Designing an antibody Fv against a tetratricopeptide repeat protein

The target is a tetratricopeptide repeat protein from fabids: MLFQVDLLLGKAYSDWGHINDAVSVYDRLISSHPDDFRGYLAKGIILKENGKVGDAERMFIQARFFAPENAKALVDRFARQ

The starting Fv, numbered sequentially along each of VH and VL: VH: QVQLVQSGAEVKKPGSSVKVSCKASGGSISRSAVSWVRQAPGQGLEWMGWIIPIKEVENYAQKFQGRVIITADESSNTAYMELNSLKSEDTAVYYCAKALNDNWYINVFGGDFALDIWGQGTMVTVSS VL: DIVLTQTPLSLPVSLGDQASISCRSSQSLLDSDGNTYLHWYLQKPGQSPKLLIYKVSNRASGVPDRFSGSGSGTDFTLKISRVEAEDLGVYFCSQSLQFFEITFGAGTKLELK

Modelled complex:
């Protein structure tokens, strides 16, 4: 029951410029929910916002793999931003 | 509180396009999802898609993929929905609606898309 | 897509009656975050829909306490303890668990006998 808390915390760290703390939070989220595409997508978004383009792309690939078919277009949309 | 005011009714020929505007006042729509929902005469509600204006990221219902374009202009606090290749079955009232939660990342990742504020609706009639 | 089935489709009442409207989902609406993403809207004649209840049981701002929502998993109920004239209209349930493919029930028309 910590999914939304970790989403918010990771985003807050990212917005505050603490990218390493944000990544640690999203890694915990992913570890707790390894089949949920949303953790990978959230991590990819904050990595891209912080200039970590290669790392972001790896996350978007994972997000796409776990996403249900009708959510893959949304993942691709964020990846191309 | 945010209010959504939509553009006026339109009469269109089959094969043409329509673009409906949704202007917000009394607050910003930039940080929350804005959905478009339509209702054919005497029928139920049909979700068409949403946009997150600050990210300029949209998502479409599978039924409308390829025919609908949802955009937003953050500077004018306005969202738009364009529906192409109109058919008579596209005759409907088109609503814009804003998600209750103003945190777009909770909308997208948390599924929190209760639609709190609705525009007045725009009747689009497609007739030959 | 998640299909929402509302019953009844039409509910004739007298003012002051208790009313109960059912919404059944083709799959559980419980997310791994612990929330259940089922919402209720009221569309009065000639008006836009208005949010009534969100996440099963939370009343939207300004909604009278005679409205209550309940349920879990796949089965949900909206109750009106004492119907007033302003409550007449069409009630829709909606799910947003699939935020990428939001769906609505077909509606239940609450009308006078």
């Amino acid at each position: 029951m910590l999914f939304q808390v970790d989403l918010l915390l990771g985003k807050a760290y990212s917005d505050w410029g603490h990218i390493n703390d944000a990544v640690s939070v999203y890694d915990r989220l992913i570890s707790s929910h390894p089949d949920d595409f949303r953790g990978y997508l959230a991590k990819g978004i904050i990595l891209k916002e912080n200039g970590k383009v290669g790392d972001a792309e790896r996350m978007f690939i994972q997000a796409r793999f776990f996403a249900p078919e009708n959510a893959k277009a949304l993942v691709d949309r964020f990846a191309r931003q | 509180q945010v209010q959504l005011v939509q553009s006026g009714a339109e009469v269109k020929k089959p094969g043409s396009s329509v673009k409906v505007s949704c202007k917000a006042s009394g607050g910003s729509i930039s940080r929350s999802a804005v959905s478009w929902v339509r209702q054919a005469p005497g029928q139920g509600l049909e979700w068409m898609g949403w946009i997150i204006p600050i990210k300029e990221v949209e998502n479409y219902a599978q039924k409308f993929q390829g025919r609908v374009i949802i955009t937003a202009d953050e500077s004018s606090n306005t969202a738009y929905m364009e529906l192409n290749s109109l058919k008579s079955e596209d005759t409907a009232v088109y609503y814009c609606a804003k998600a209750l939660n103003d945190n777009w990342y909770i909308n997208v990742f948390g599924g929190d898309f209760a639609l709190d504020i609705w525009g007045q609706g725009t009747m689009v009639t497609v007739s030959s | 897509d998640i299909v929402l089935t509302q019953t009844p489709l039409s509910l004739p009442v007298s003012l002051g009656d208790q009313a109960s409207i059912s919404c059944r989902s083709s799959q559980s609406l419980l997310d791994s975050d612990g929330n259940t993403y089922l919402h209720w809207y009221l569309q009065k004649p000639g008006q836009s829909p208005k949010l009534l209840i969100y996440k099963v049981s939370n009343r939207a701002s300004g909604v009278p306490d005679r409205f209550s929502g309940s349920g879990s998993g796949t089965d949900f109920t909206l109750k009106i303890s004492r119907v007033e004239a302003e409550d007449l209209g069409v009630y829709f349930c909606s799910q947003s668990l699939q935020f990428f493919e939001i769906t609505f029930g077909a509606g239940t028309k609450l009308e006078l006998k």

All structures and outcomes here are computed, so each verdict rests on a modelled interface and not on an assay.

Q: In CDR-H2, VH Val57 rests against the target's Phe78 and Gln81. What happens on changing valine 57 to isoleucine?

A: The modelled interface is essentially unchanged, and the starting design remains the reference, the best design so far. Ile57 keeps both contacts and also reaches target Arg77. There seems to be room for an extra carbon, but little reward for it.

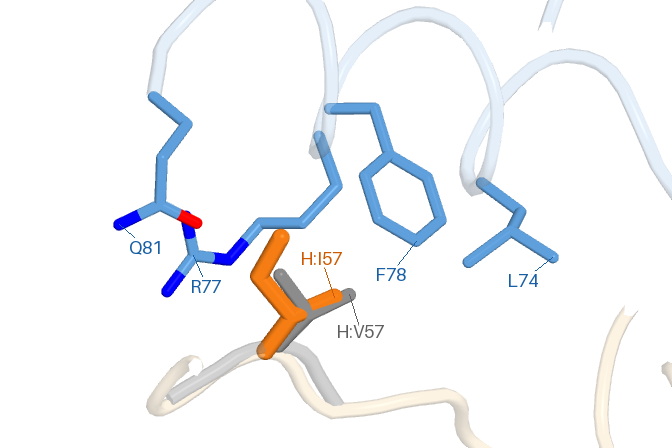
VH valine 57 (gray) to isoleucine (orange), with target Leu74, Arg77, Phe78 and Gln81 in blue. Dashes in these pictures mark polar contacts in a single prediction; the text goes by what most predictions agree on, which may be fewer bonds.

Q: VH Tyr105, in CDR-H3, lies against target Lys11. What does changing tyrosine 105 to aspartate do?

A: The substitution is computed to be unfavorable and is dropped. Asp105 still touches Lys11, but no salt bridge appears. Elsewhere, VH Phe109 loses target Ile45, and a backbone hydrogen bond to target Arg77 passes from VH Glu56 to VH Glu58. A short, charged side chain probably cannot replace the ring's broad surface, even beside an opposite charge.

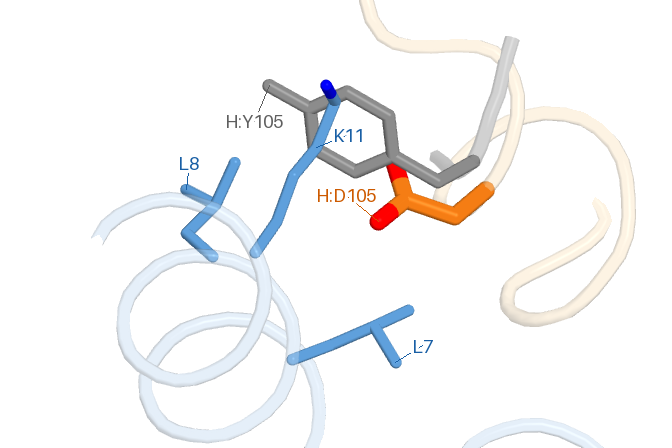
VH tyrosine 105 to aspartate, with target Leu7, Leu8 and Lys11.

Q: At the same contact with target Lys11, how does VH tyrosine 105 to histidine fare?

A: The modelled interface deteriorates, so tyrosine stays. His105 also touches Lys11, and the contacts alone do not explain the loss. Its smaller, polar ring may be a poorer match for the nonpolar target residues nearby.

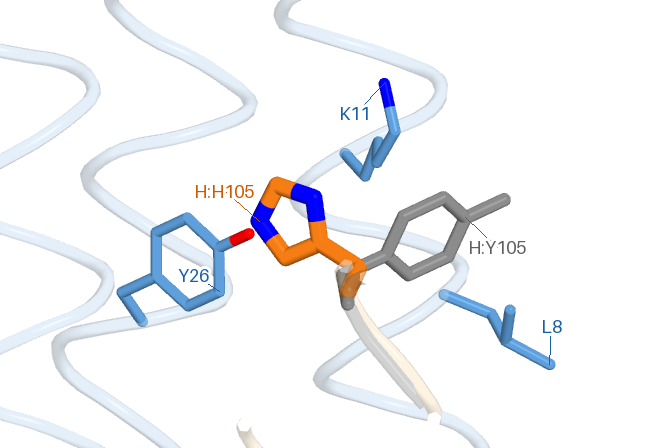
VH tyrosine 105 to histidine, with target Leu8, Lys11 and Tyr26.

Q: Back in CDR-H2, where VH Val57 meets target Phe78 and Gln81, what follows from valine 57 to glycine?

A: This variant is predicted to be damaging and is set aside. Gly57 loses both contacts and only grazes target Arg77. VH Trp50 also parts from target Leu74, although VH Ile106 gains target Leu7. Removing the side chain probably leaves a gap and loosens the loop.

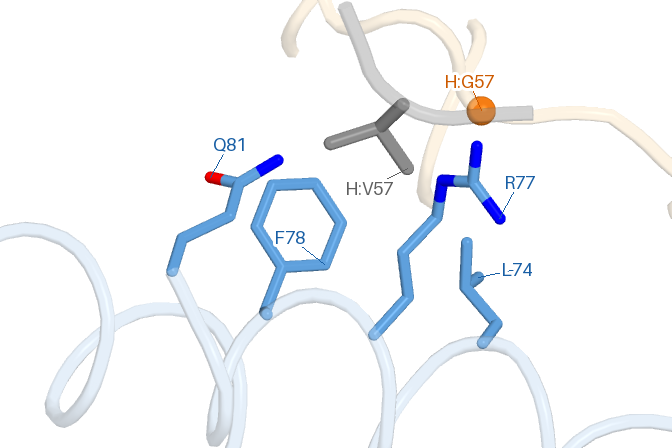
VH valine 57 to glycine, with target Leu74, Arg77, Phe78 and Gln81.

Q: VH Tyr105 carries a hydroxyl on the ring that meets target Lys11. What comes of removing it, with tyrosine 105 to phenylalanine?

A: The modelled interface improves, and this variant becomes the reference. Phe105 keeps Lys11 and adds Leu7, Ala42 and Ile45 on the target's helices. Burying a hydroxyl without a hydrogen-bond partner is costly, so the plain ring may settle more readily into this hydrophobic patch.

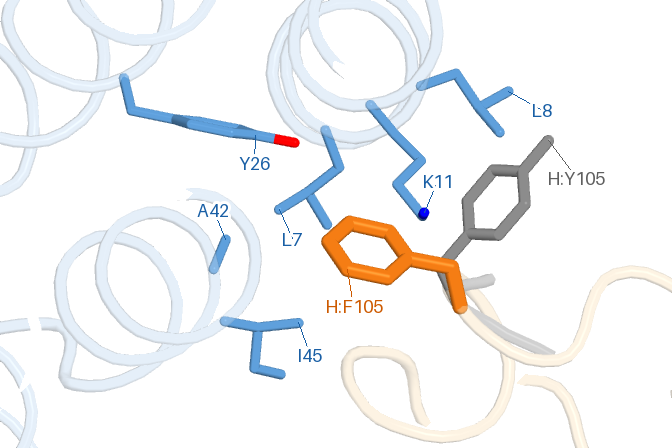
VH tyrosine 105 to phenylalanine, with target Leu7, Leu8, Lys11, Tyr26, Ala42 and Ile45.

Q: In the new reference, VH Lys55 of CDR-H2 makes a backbone hydrogen bond to target Gln81. What is the effect of lysine 55 to leucine?

A: The result is computed to be unfavorable, and lysine is retained. Leu55 leans on target Phe78, but the hydrogen bond is gone. Losing the positive charge may also matter, since Lys55 pairs with target Glu49 in the starting model.

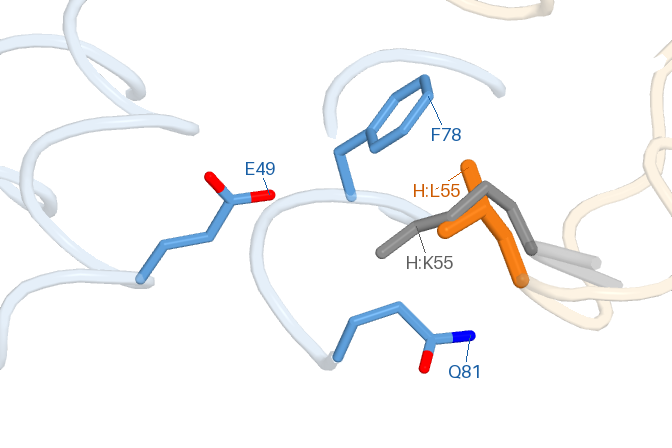
VH lysine 55 to leucine, with target Glu49, Phe78 and Gln81.

Q: VH Trp104, in CDR-H3, sits against target Phe78. How does the interface respond to tryptophan 104 to aspartate?

A: It deteriorates in the model, and the reference stands. Asp104 makes no lasting contact with the target. A small carboxylate is probably too short and too polar to stand in for an indole against an aromatic ring.

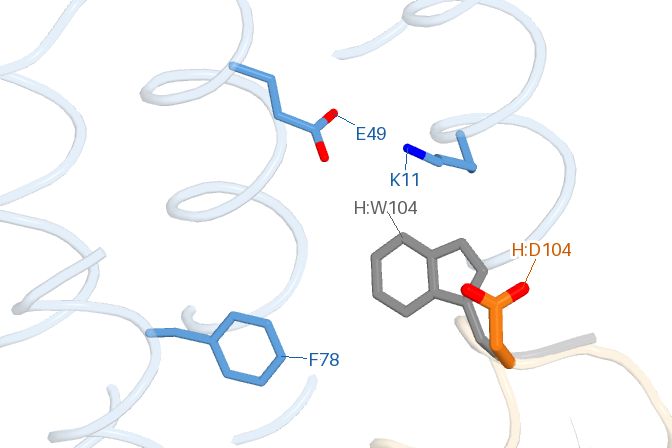
VH tryptophan 104 to aspartate, with target Lys11, Glu49 and Phe78.

Q: VH Phe105 now touches target Leu7, Lys11, Ala42 and Ile45. What about phenylalanine 105 to lysine?

A: The substitution is predicted to be severely damaging and is discarded. Lys105 holds on to Lys11 alone. VH Asn103 now touches that target lysine too, and the backbone hydrogen bond to target Arg77 shifts from VH Glu56 to Glu58. The likely penalty is twofold: hydrophobic contact is lost, and a positive charge lands beside another.

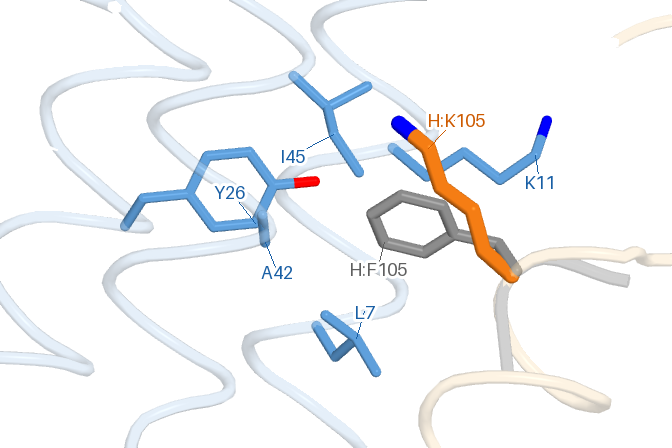
VH phenylalanine 105 to lysine, with target Leu7, Lys11, Tyr26, Ala42 and Ile45.

Q: What if the ring on that same patch gives way to a branched hydrocarbon, with VH phenylalanine 105 to isoleucine?

A: The modelled interface deteriorates, so Phe105 stays. Ile105 touches target Lys11 but misses Leu7, Ala42 and Ile45. Being hydrophobic appears insufficient here, perhaps because isoleucine branches close to the backbone and lacks the ring's reach.

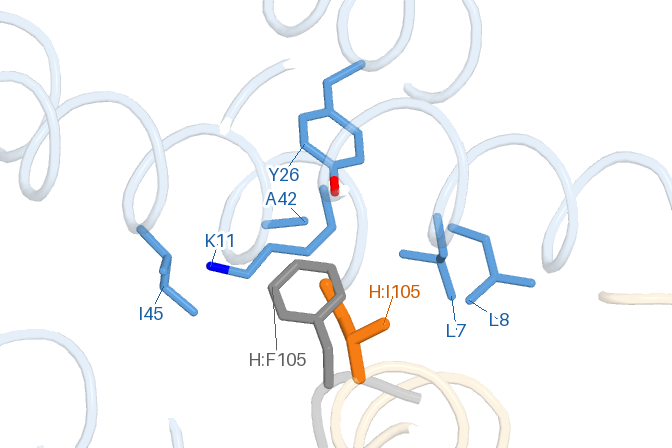
VH phenylalanine 105 to isoleucine, with target Leu7, Leu8, Lys11, Tyr26, Ala42 and Ile45.

Q: In CDR-L1, VL Asn35 just brushes target Gln4. What results from asparagine 35 to phenylalanine?

A: The substitution is predicted to be tolerated, without clear gain, and is not carried forward. Phe35 makes fuller contact with Gln4, but a ring laid against this polar side chain probably buries little hydrophobic target surface.

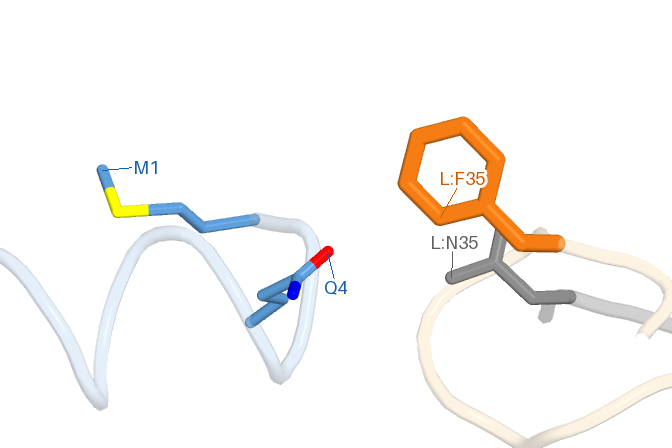
VL asparagine 35 to phenylalanine, with target Met1 and Gln4.

Q: VH Phe109, in CDR-H3, lies among target Leu7, Arg38, Leu41, Ala42 and Ile45. How does phenylalanine 109 to tryptophan turn out?

A: The larger ring is computed to be unfavorable, leaving the reference as it is. Trp109 loses Ile45 while keeping the other contacts. The pocket may fit a phenyl ring closely, forcing the bulkier indole to sit differently.

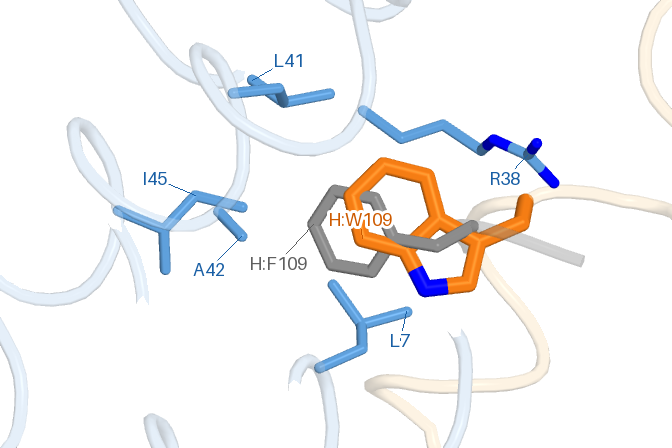
VH phenylalanine 109 to tryptophan, with target Leu7, Arg38, Leu41, Ala42 and Ile45.

Q: With VH Phe105 spanning target Leu7, Lys11, Ala42 and Ile45, what does phenylalanine 105 to leucine do?

A: Leucine is predicted to be damaging and is not adopted. It reaches Leu7 and Lys11 but falls short of Ala42 and Ile45. Taken together, the variants at this position suggest a need for a side chain that is both aromatic and nonpolar.

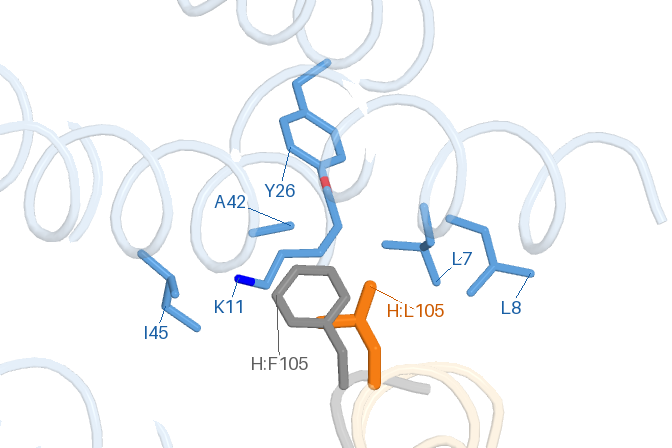
VH phenylalanine 105 to leucine, with target Leu7, Leu8, Lys11, Tyr26, Ala42 and Ile45.

Q: Next along CDR-H3, VH Ile106 contacts target Gln4 and Leu8. What happens with isoleucine 106 to arginine?

A: The variant is computed to be favorable, and Arg106 joins Phe105 in the reference. Arg106 keeps Leu8, loses Gln4 and forms no salt bridge. VH Phe105 trades target Ile45 for Leu8. VH Glu58 settles against target Arg77 and takes over the backbone hydrogen bond from VH Glu56, while VL Asp31 loses its salt bridge to target Arg38. These mixed changes offer no clear explanation, though the gain may come from a small repositioning of the whole interface.

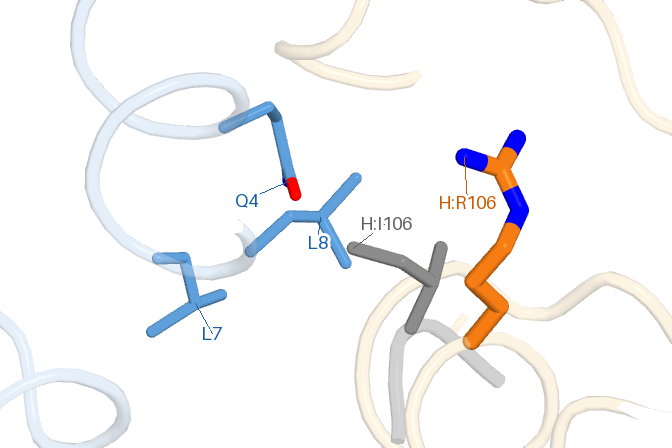
VH isoleucine 106 to arginine, with target Gln4, Leu7 and Leu8.

Q: VH Gly110, also in CDR-H3, has no consistent contact with the target. What follows from glycine 110 to phenylalanine?

A: The substitution is predicted to be advantageous and enters the reference. Phe110 lies against Gln4, Leu7 and Leu8 along a target helix. The ring probably fills space that glycine leaves empty, shielding the leucines from water.

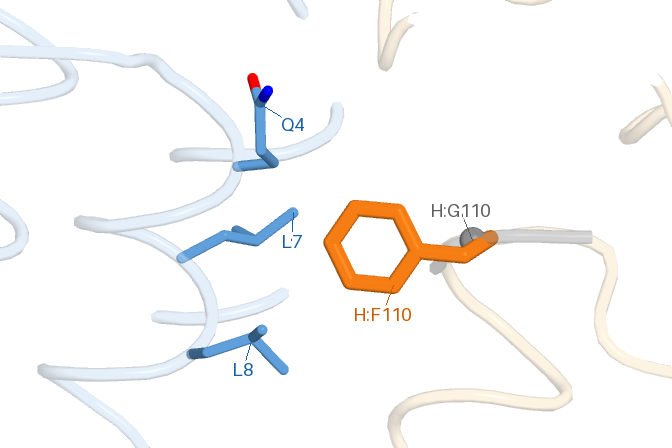
VH glycine 110 to phenylalanine, with target Gln4, Leu7 and Leu8.

Q: VL Asp33, in CDR-L1, rests on target Gln4. What is the effect of aspartate 33 to threonine?

A: The computed effect is about neutral, so the reference keeps aspartate. Thr33 maintains the contact and adds a hydrogen bond to Gln4. That bond may merely replace one with water, for little net gain.

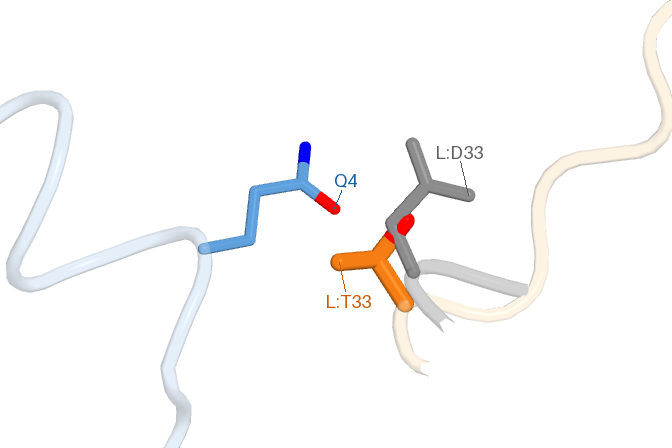
VL aspartate 33 to threonine, with target Gln4.

The best design overall carries three substitutions, all in CDR-H3 of VH: tyrosine 105 to phenylalanine, isoleucine 106 to arginine and glycine 110 to phenylalanine. Its interface is predicted with confidence and is computed to be far better than that of the starting Fv.

Its sequence is: VH: QVQLVQSGAEVKKPGSSVKVSCKASGGSISRSAVSWVRQAPGQGLEWMGWIIPIKEVENYAQKFQGRVIITADESSNTAYMELNSLKSEDTAVYYCAKALNDNWFRNVFFGDFALDIWGQGTMVTVSS VL: DIVLTQTPLSLPVSLGDQASISCRSSQSLLDSDGNTYLHWYLQKPGQSPKLLIYKVSNRASGVPDRFSGSGSGTDFTLKISRVEAEDLGVYFCSQSLQFFEITFGAGTKLELK

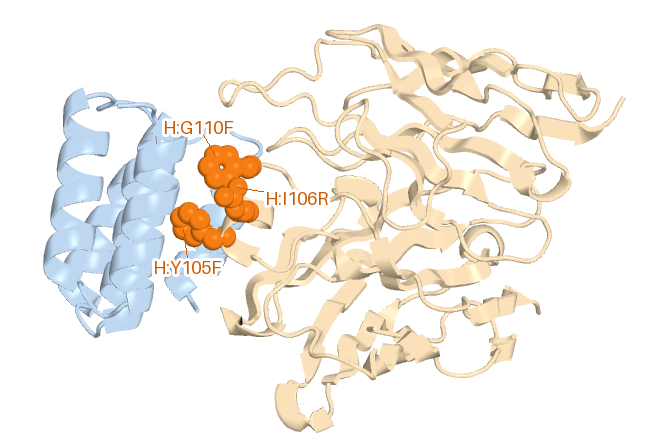
The final complex, with the target in pale blue, the Fv in pale orange and the side chains that differ from the start as orange spheres.

Against this target, the predictions favor a CDR-H3 that lays nonpolar rings on the helical surface formed by Leu7, Leu8, Leu41, Ala42 and Ile45. Phenylalanine is the best residue tried at VH 105, does better than tryptophan at VH 109 and improves on glycine at VH 110. Tryptophan is preferred to aspartate at VH 104, where it meets target Lys11 and Phe78 in the final model. Arginine is preferred to isoleucine at VH 106, for uncertain reasons.

Around target Arg77 and Phe78, the predictions favor valine or isoleucine at VH 57, along with lysine at VH 55, which pairs with target Glu49 in the final model. Other contacts are present but untested by substitution: VH Glu58 forms a salt bridge with target Arg77, VH Trp50 meets target Leu74, and VL Phe99 sits among target Phe37, Arg38, Ala71 and Leu74.

The models argue against charged, polar or aliphatic replacements at VH 105, above all lysine, and against glycine at VH 57 or leucine at VH 55. Added contact with target Gln4 alone, from VL 33 or VL 35, brings no clear predicted benefit.